Biochemist: The target is an ABM domain-containing protein from Gammaproteobacteria: MSKVILQGHILVPDNDLETVTKALVVHKELTLEEPGCIVFRVSQSTLQPNRFEVYEEFTSREAFEAHQQRIKASEWGEISKNVTRHYQVTDVPTS

The starting antibody Fv is: VH: QVQLVQSGAEVKKPGASVKVSCKAFGYTFTSHYMHWVRQAPGQGLEWVGWILPGKGQTNYAQKFQGRVTMTRDTSISTAYMELSRLRSDDTAVYYCARVGRGERGFAIWGQGTMVTVSS VL: DIQMTQSPSSVSASVGDRVTIACRASESISDFLNWYQQRPGKAPQLLIYAADNLHSGVPSRFSGSGSGTDFTLTINSLQPEDFATYYCQQSFSLPLTFGGGTKLEIK

The predicted pose of the binder on its target:
Amino acid sequence: MSKVILQGHILVPDNDLETVTKALVVHKELTLEEPGCIVFRVSQSTLQPNRFEVYEEFTSREAFEAHQQRIKASEWGEISKNVTRHYQVTDVPTS
Amino acid sequence: QVQLVQSGAEVKKPGASVKVSCKAFGYTFTSHYMHWVRQAPGQGLEWVGWILPGKGQTNYAQKFQGRVTMTRDTSISTAYMELSRLRSDDTAVYYCARVGRGERGFAIWGQGTMVTVSS
Amino acid sequence: DIQMTQSPSSVSASVGDRVTIACRASESISDFLNWYQQRPGKAPQLLIYAADNLHSGVPSRFSGSGSGTDFTLTINSLQPEDFATYYCQQSFSLPLTFGGGTKLEIK
């Protein structure tokens, strides 16, 4: 099995900033409860308030894809639909 | 304090349906999965499924697909599990449960609801 | 589905004894293994999460170890309140699955 790492940032439109910031709290809590979620970090840049750094780890591609399917249909997915995402997703072999 | 309080025991005949409720206290109901787990008398624990209360998304164990329906009423912070076409081997205690904050295990359990299916 | 196998299914022991309970997963689950204690007529209670982390309020005589497929719950110096049934459970993937349980009885 390969661990999956997602890292990068998102850019939140200024008009959406307050709403997205509040929704991220719930989104993080739900993600941390999902099977196979190892790490979920999101932090707002102090220099660019509309930029959030993102780092995620999942135990497998299956766990990562299940997470992606959930967020696609979720309230987070709706609230964040205008957010631009700049991610790198890497499969890291586990022994 | 975080607490889950379930509805009372039920006695049903084969072929009927049962609906068990689970009321959540002390946390934001829509911010956490609600799981259902059952235990037949003298037997082990069996995961039934989960609901996400916000939009009502669900995931059911394959064994229950087509017979179980999980719903919720967010205005009263209450989750429901309905099981239809009951059989005698559905006799069990049904628990609602939630994962603990910062933990991967079920730290919070309802007190359980005994469902007895007998002719 | 990931099968969880516990052994032994029951054990008789005395107060003060050290007991170990084994749990094996049918495939690797990393450290996504939880342990529960269940007293008769009560809901399960979380003891250990992520293989070796004690849940808040759990006495230090309980410990967990293992990773991958093989896991152990250890109870040092059994107390009267420890006579219960113990379950392992994987939180690695859906469907979530439990071991068959180990009943710990007073000798």

Structural biologist: All the structures and changes in binding we discuss are predictions, not measurements.

Biochemist: Numbering each chain sequentially, what does heavy Gln57 to Tyr do?

Structural biologist: Predicted affinity falls. In CDR-H2, the glutamine hydrogen-bonds to the backbone of target Arg70, a bond that a bulkier tyrosine may be unable to reproduce. The mutant has no reliable pose, so its contacts are unknown.

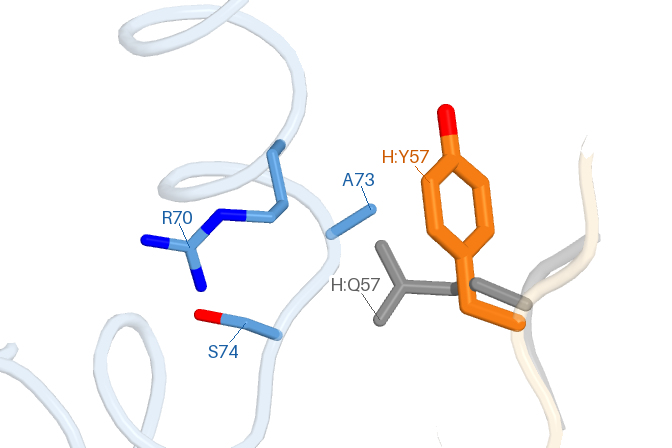
Heavy Gln57 to Tyr near target Arg70, Ala73 and Ser74, with the old side chain gray, the new one orange and target residues blue. Only one of the repeated predictions is pictured each time, with dashes for its possible hydrogen bonds; some don't hold up in repeat predictions, and the text doesn't count them.

Biochemist: And light Phe32 to Leu?

Structural biologist: That mutant is expected to be a weaker binder. The CDR-L1 ring rests against target Gly36, Ile38 and Thr59. Leucine's placement is uncertain, but it probably covers less of that surface.

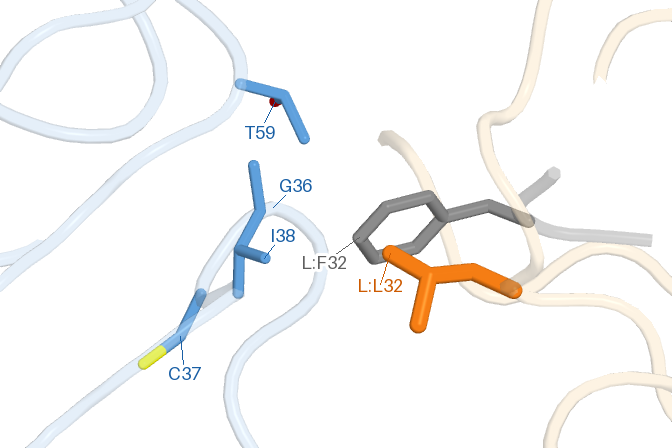
Light Phe32 to Leu beside target Gly36, Cys37, Ile38 and Thr59.

Biochemist: What about heavy Leu52 to Tyr?

Structural biologist: The calculation disfavors it. This CDR-H2 leucine fits against target Leu30 and Arg70. A rigid ring might crowd them, although the mutant's structure is too uncertain to tell.

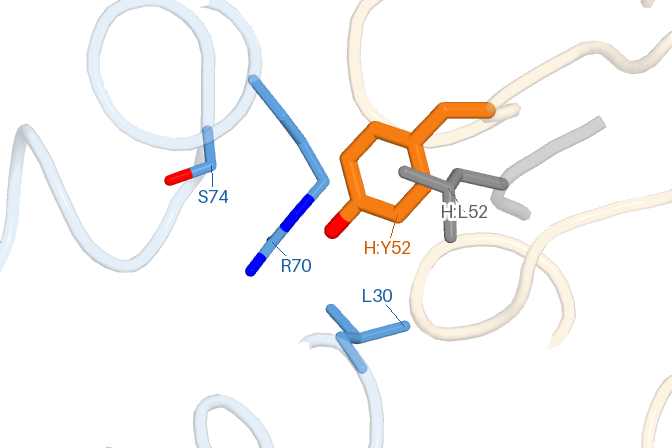
Heavy Leu52 to Tyr near target Leu30, Arg70 and Ser74.

Biochemist: Suppose light Phe32 to Ser comes with light Leu96 to Arg.

Structural biologist: The pair is predicted to destabilize the complex. Serine removes the ring covering target Gly36, Ile38 and Thr59, while arginine adds charge where the CDR-L3 leucine grazes target Pro35. No dependable pose emerges, and either substitution could be responsible.

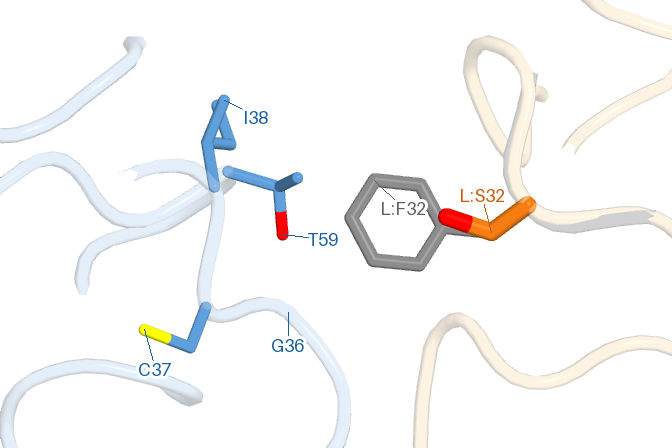
Light Phe32 to Ser, overlaid on the parent's pose, with target Gly36, Cys37, Ile38 and Thr59.

Biochemist: How does heavy Arg104 to Ile fare?

Structural biologist: It is predicted to be damaging. This CDR-H3 arginine only brushes target Cys37 and Ile38, and the mutant cannot be placed reliably, so the contacts don't explain the loss.

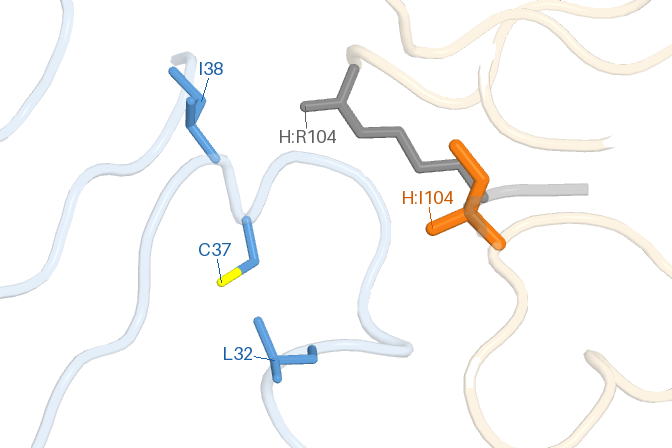
Heavy Arg104 to Ile near target Leu32, Cys37 and Ile38.

Biochemist: And heavy Leu52 to Tyr together with light Phe92 to Tyr?

Structural biologist: Predicted affinity falls. In CDR-L3, light Phe92 touches target Met1 and Thr59 and shares a backbone hydrogen bond with target Gly36. The new contacts are unresolved, and since the heavy substitution is disfavored alone, we can't single out the light one.

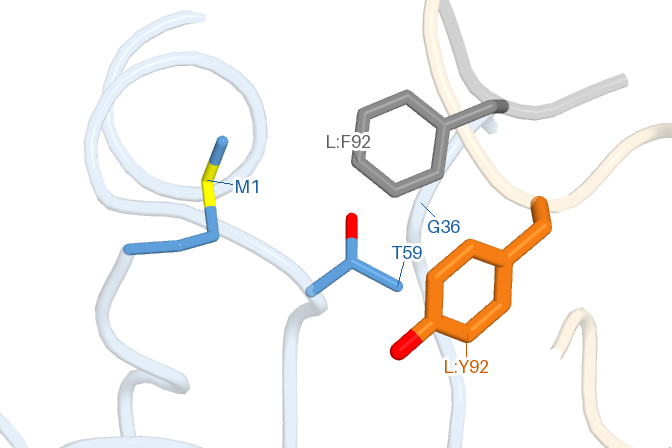
Light Phe92 to Tyr with target Met1, Gly36 and Thr59.

Biochemist: What happens with light Phe92 to Thr?

Structural biologist: Predicted affinity rises, and this becomes the parent sequence. Threonine gives up the ring's packing but keeps the backbone bond to target Gly36 and adds a hydrogen bond to target Thr59. Nearby, light Ser91 gains its own backbone bond to that glycine, and light Leu96 settles against target Pro35. The smaller side chain may let the loop sit closer.

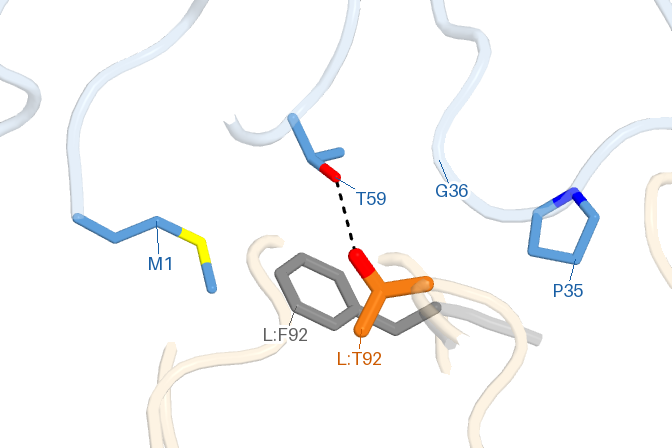
Light Phe92 to Thr with target Met1, Pro35, Gly36 and Thr59.

Biochemist: From that parent, what about heavy Tyr33 to Asn?

Structural biologist: It is expected to be a much weaker binder. This CDR-H1 tyrosine lies against target Leu30, Glu33 and Glu34, hydrogen-bonds to target Glu34 and Arg70, and bonds through its backbone to target Glu33. The mutant's pose is uncertain, but asparagine seems too small to span that patch.

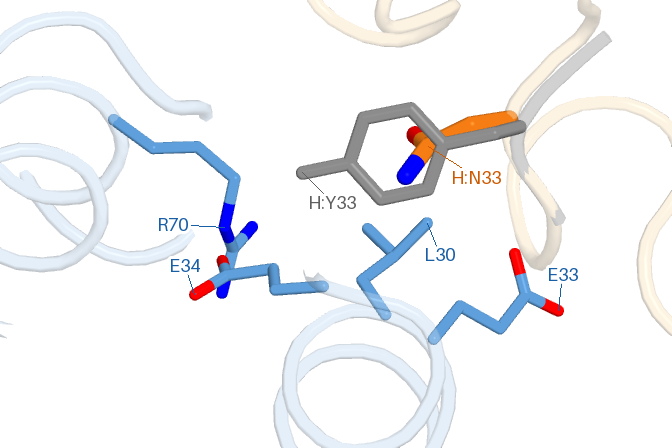
Heavy Tyr33 to Asn among target Leu30, Glu33, Glu34 and Arg70.

Biochemist: Heavy Leu52 to Phe?

Structural biologist: The calculation strongly disfavors it and finds no trustworthy pose. Both aromatic replacements fare badly, suggesting that the space by target Leu30 and Arg70 suits leucine's smaller, branched shape.

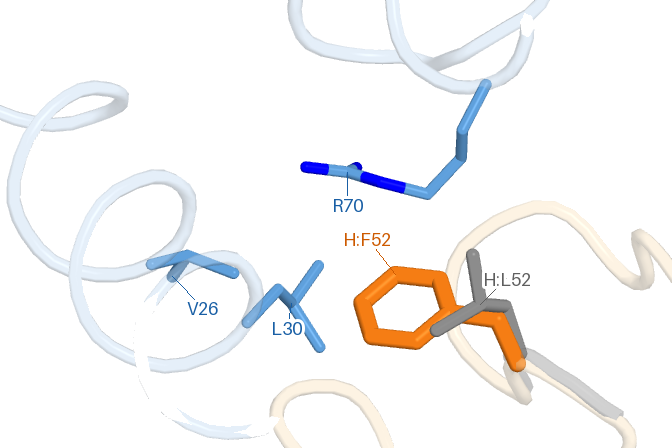
Heavy Leu52 to Phe, overlaid on the parent's pose, with target Val26, Leu30 and Arg70.

Biochemist: What does light Leu96 to Ser do?

Structural biologist: Predicted affinity falls sharply. In this parent, the leucine rests on target Pro35. A small polar serine would presumably lose that hydrophobic contact, though its position is unresolved.

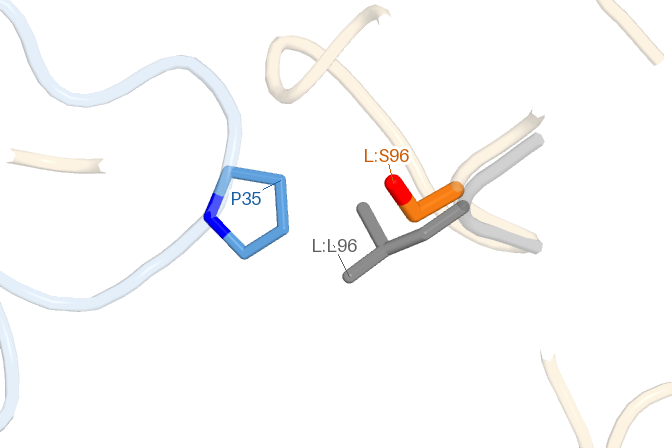
Light Leu96 to Ser beside target Pro35.

Biochemist: And light Phe32 to Tyr?

Structural biologist: It is predicted to be highly damaging. The phenylalanine now covers target Gly36, Cys37, Ile38 and Thr59. Tyrosine adds only a hydroxyl, which might lack room or a bonding partner, but without a reliable pose that is conjecture.

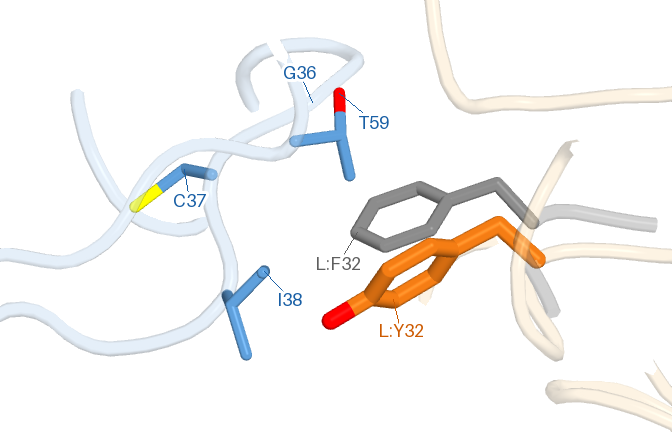
Light Phe32 to Tyr against target Gly36, Cys37, Ile38 and Thr59.

Biochemist: How about heavy His32 to Tyr with light Phe32 to Arg?

Structural biologist: Together they are predicted to destabilize the complex severely. The CDR-H1 histidine touches and hydrogen-bonds to target Glu33, while the light substitution swaps a well-packed ring for a flexible, charged chain. The new arrangement is unclear, and the two effects can't be separated.

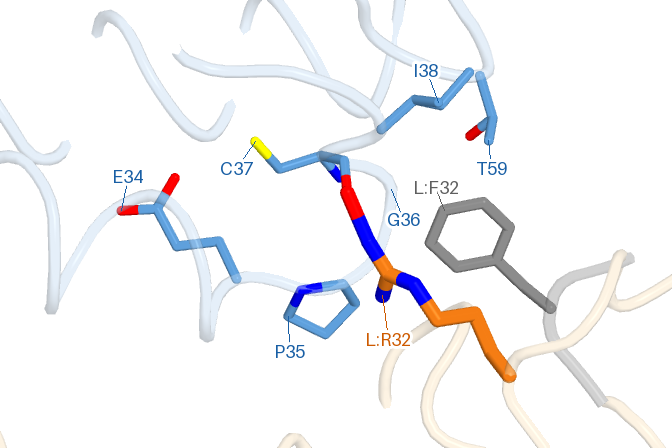
Light Phe32 to Arg near target Glu34 through Ile38 and Thr59.

Biochemist: What about heavy Ser31 to Leu?

Structural biologist: A far weaker binder is expected. This CDR-H1 serine only skims target Val26, Glu29, Leu30 and Glu33. A hydrophobic side chain may sit poorly beside the glutamates, though there is no dependable pose to confirm it.

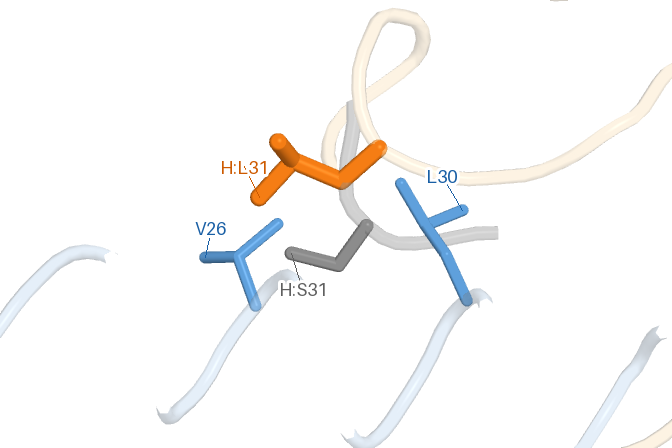
Heavy Ser31 to Leu near target Val26 and Leu30.

Biochemist: And heavy Ser31 to Asn?

Structural biologist: That is predicted to be advantageous, and it joins the parent sequence. Asparagine turns the glancing contact with target Val26 into real packing. It is close to leucine in size, so its polarity probably makes the difference on this partly acidic helix.

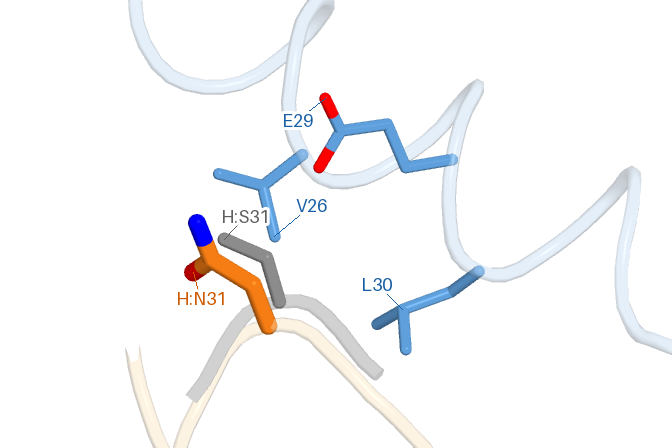
Heavy Ser31 to Asn near target Val26, Glu29 and Leu30.

Biochemist: What happens with heavy Tyr33 to Trp plus light Ser91 to Phe?

Structural biologist: Predicted affinity rises substantially, and both enter the parent sequence. Tryptophan loses tyrosine's hydrogen bonds to target Glu34 and Arg70 but retains its other contacts, bonds to the backbone of target Leu30, and spreads onto target Pro35 and Arg70. Light Phe91 keeps the backbone bond to target Gly36 while adding a ring against target Glu33, Glu34 and Pro35.

Elsewhere, heavy Trp50 meets target Arg70 and light Ser28 meets target Met1. Heavy Leu52 leaves target Leu30, and light Thr92 trades its hydrogen bond to target Thr59 for packing. Broader aromatic coverage plausibly explains the gain, but neither substitution can be credited alone.

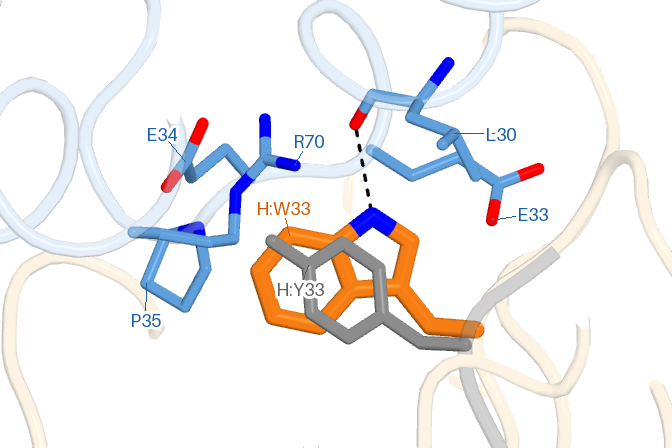
Heavy Tyr33 to Trp among target Leu30, Glu33, Glu34, Pro35 and Arg70.

Biochemist: And heavy Lys55 to Phe with light Phe91 to Arg?

Structural biologist: The calculation strongly disfavors that mutant. In CDR-H2, phenylalanine lies against target Ala73, Ser74 and Glu75 but loses lysine's hydrogen bond to the alanine's backbone. Arginine keeps the bond to target Gly36 and replaces the ring's packing with hydrogen bonds to the backbone of target Glu33 and Glu34.

Heavy Trp50 gains contact with target Glu34 and Pro35, heavy Leu52 shifts from target Arg70 to Leu30, and heavy Gln57 loses target Ala73. The new contacts apparently don't repay the losses, though each substitution's share is unknown.

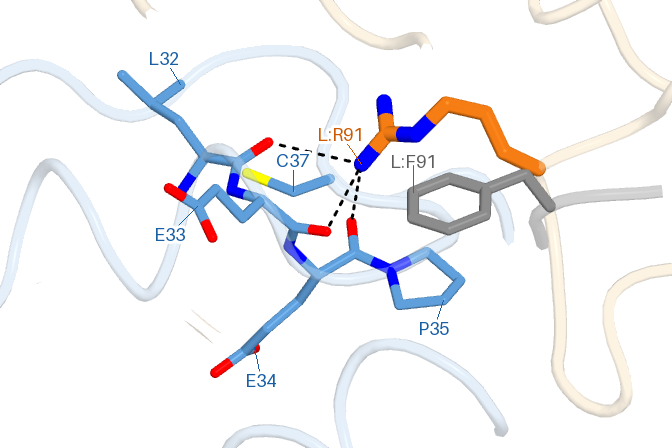
Light Phe91 to Arg near target Leu32, Glu33, Glu34, Pro35 and Cys37.

Biochemist: What about heavy Trp33 to Phe with light Thr92 to Tyr?

Structural biologist: Predicted affinity falls, so the parent sequence stays. Phenylalanine loses the hydrogen bond to target Leu30 and the contact with target Pro35. Tyrosine keeps threonine's contacts and reaches target Met1, and heavy Leu52 regains target Leu30. The cost could come from the smaller heavy-chain ring, the bulkier light-chain residue, or both.

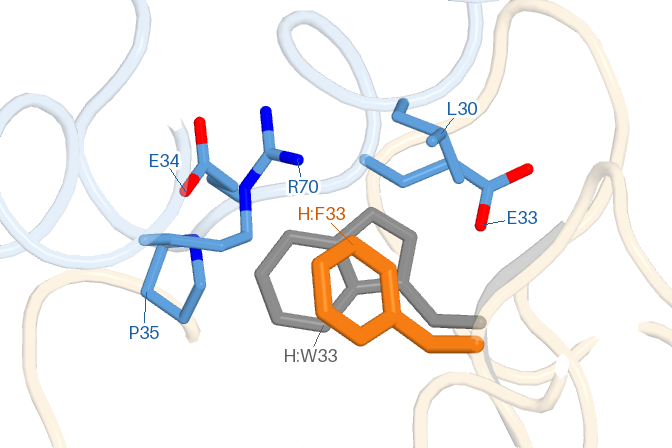
Heavy Trp33 to Phe among target Leu30, Glu33, Glu34, Pro35 and Arg70.

Biochemist: Which design comes out best?

Structural biologist: The one carrying heavy Asn31 and Trp33 with light Phe91 and Thr92. Its interface is confidently modelled, and it is expected to be a much stronger binder than the start: VH: QVQLVQSGAEVKKPGASVKVSCKAFGYTFTNHWMHWVRQAPGQGLEWVGWILPGKGQTNYAQKFQGRVTMTRDTSISTAYMELSRLRSDDTAVYYCARVGRGERGFAIWGQGTMVTVSS VL: DIQMTQSPSSVSASVGDRVTIACRASESISDFLNWYQQRPGKAPQLLIYAADNLHSGVPSRFSGSGSGTDFTLTINSLQPEDFATYYCQQFTSLPLTFGGGTKLEIK

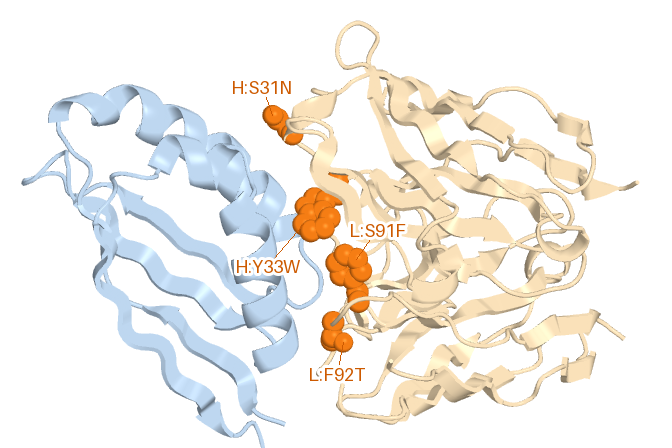
The whole complex, with the target pale blue, the binder pale orange and side chains that differ from the start as orange spheres.

Biochemist: So what does this target want from a binder?

Structural biologist: The predictions favor aromatic coverage of the target from Leu30 to Ile38: heavy Trp33 paired with light Phe91, alongside light Phe32. They favor a compact threonine at light 92, with backbone bonds from light 91 and 92 to target Gly36, and hydrophobic light Leu96 against target Pro35. Polar residues suit the helices: in the best model, heavy Asn31 and His32 hydrogen-bond to target Glu29 and Glu33, and heavy Lys55 and Gln57 to the backbone of target Ala73 and Arg70.

The calculations argue against Phe or Tyr at heavy 52, Leu at heavy 31, Tyr at heavy 57 and Ile at heavy 104. They also discourage shrinking heavy 33 or light 96 to a small polar residue, and replacing light Phe32, even with tyrosine.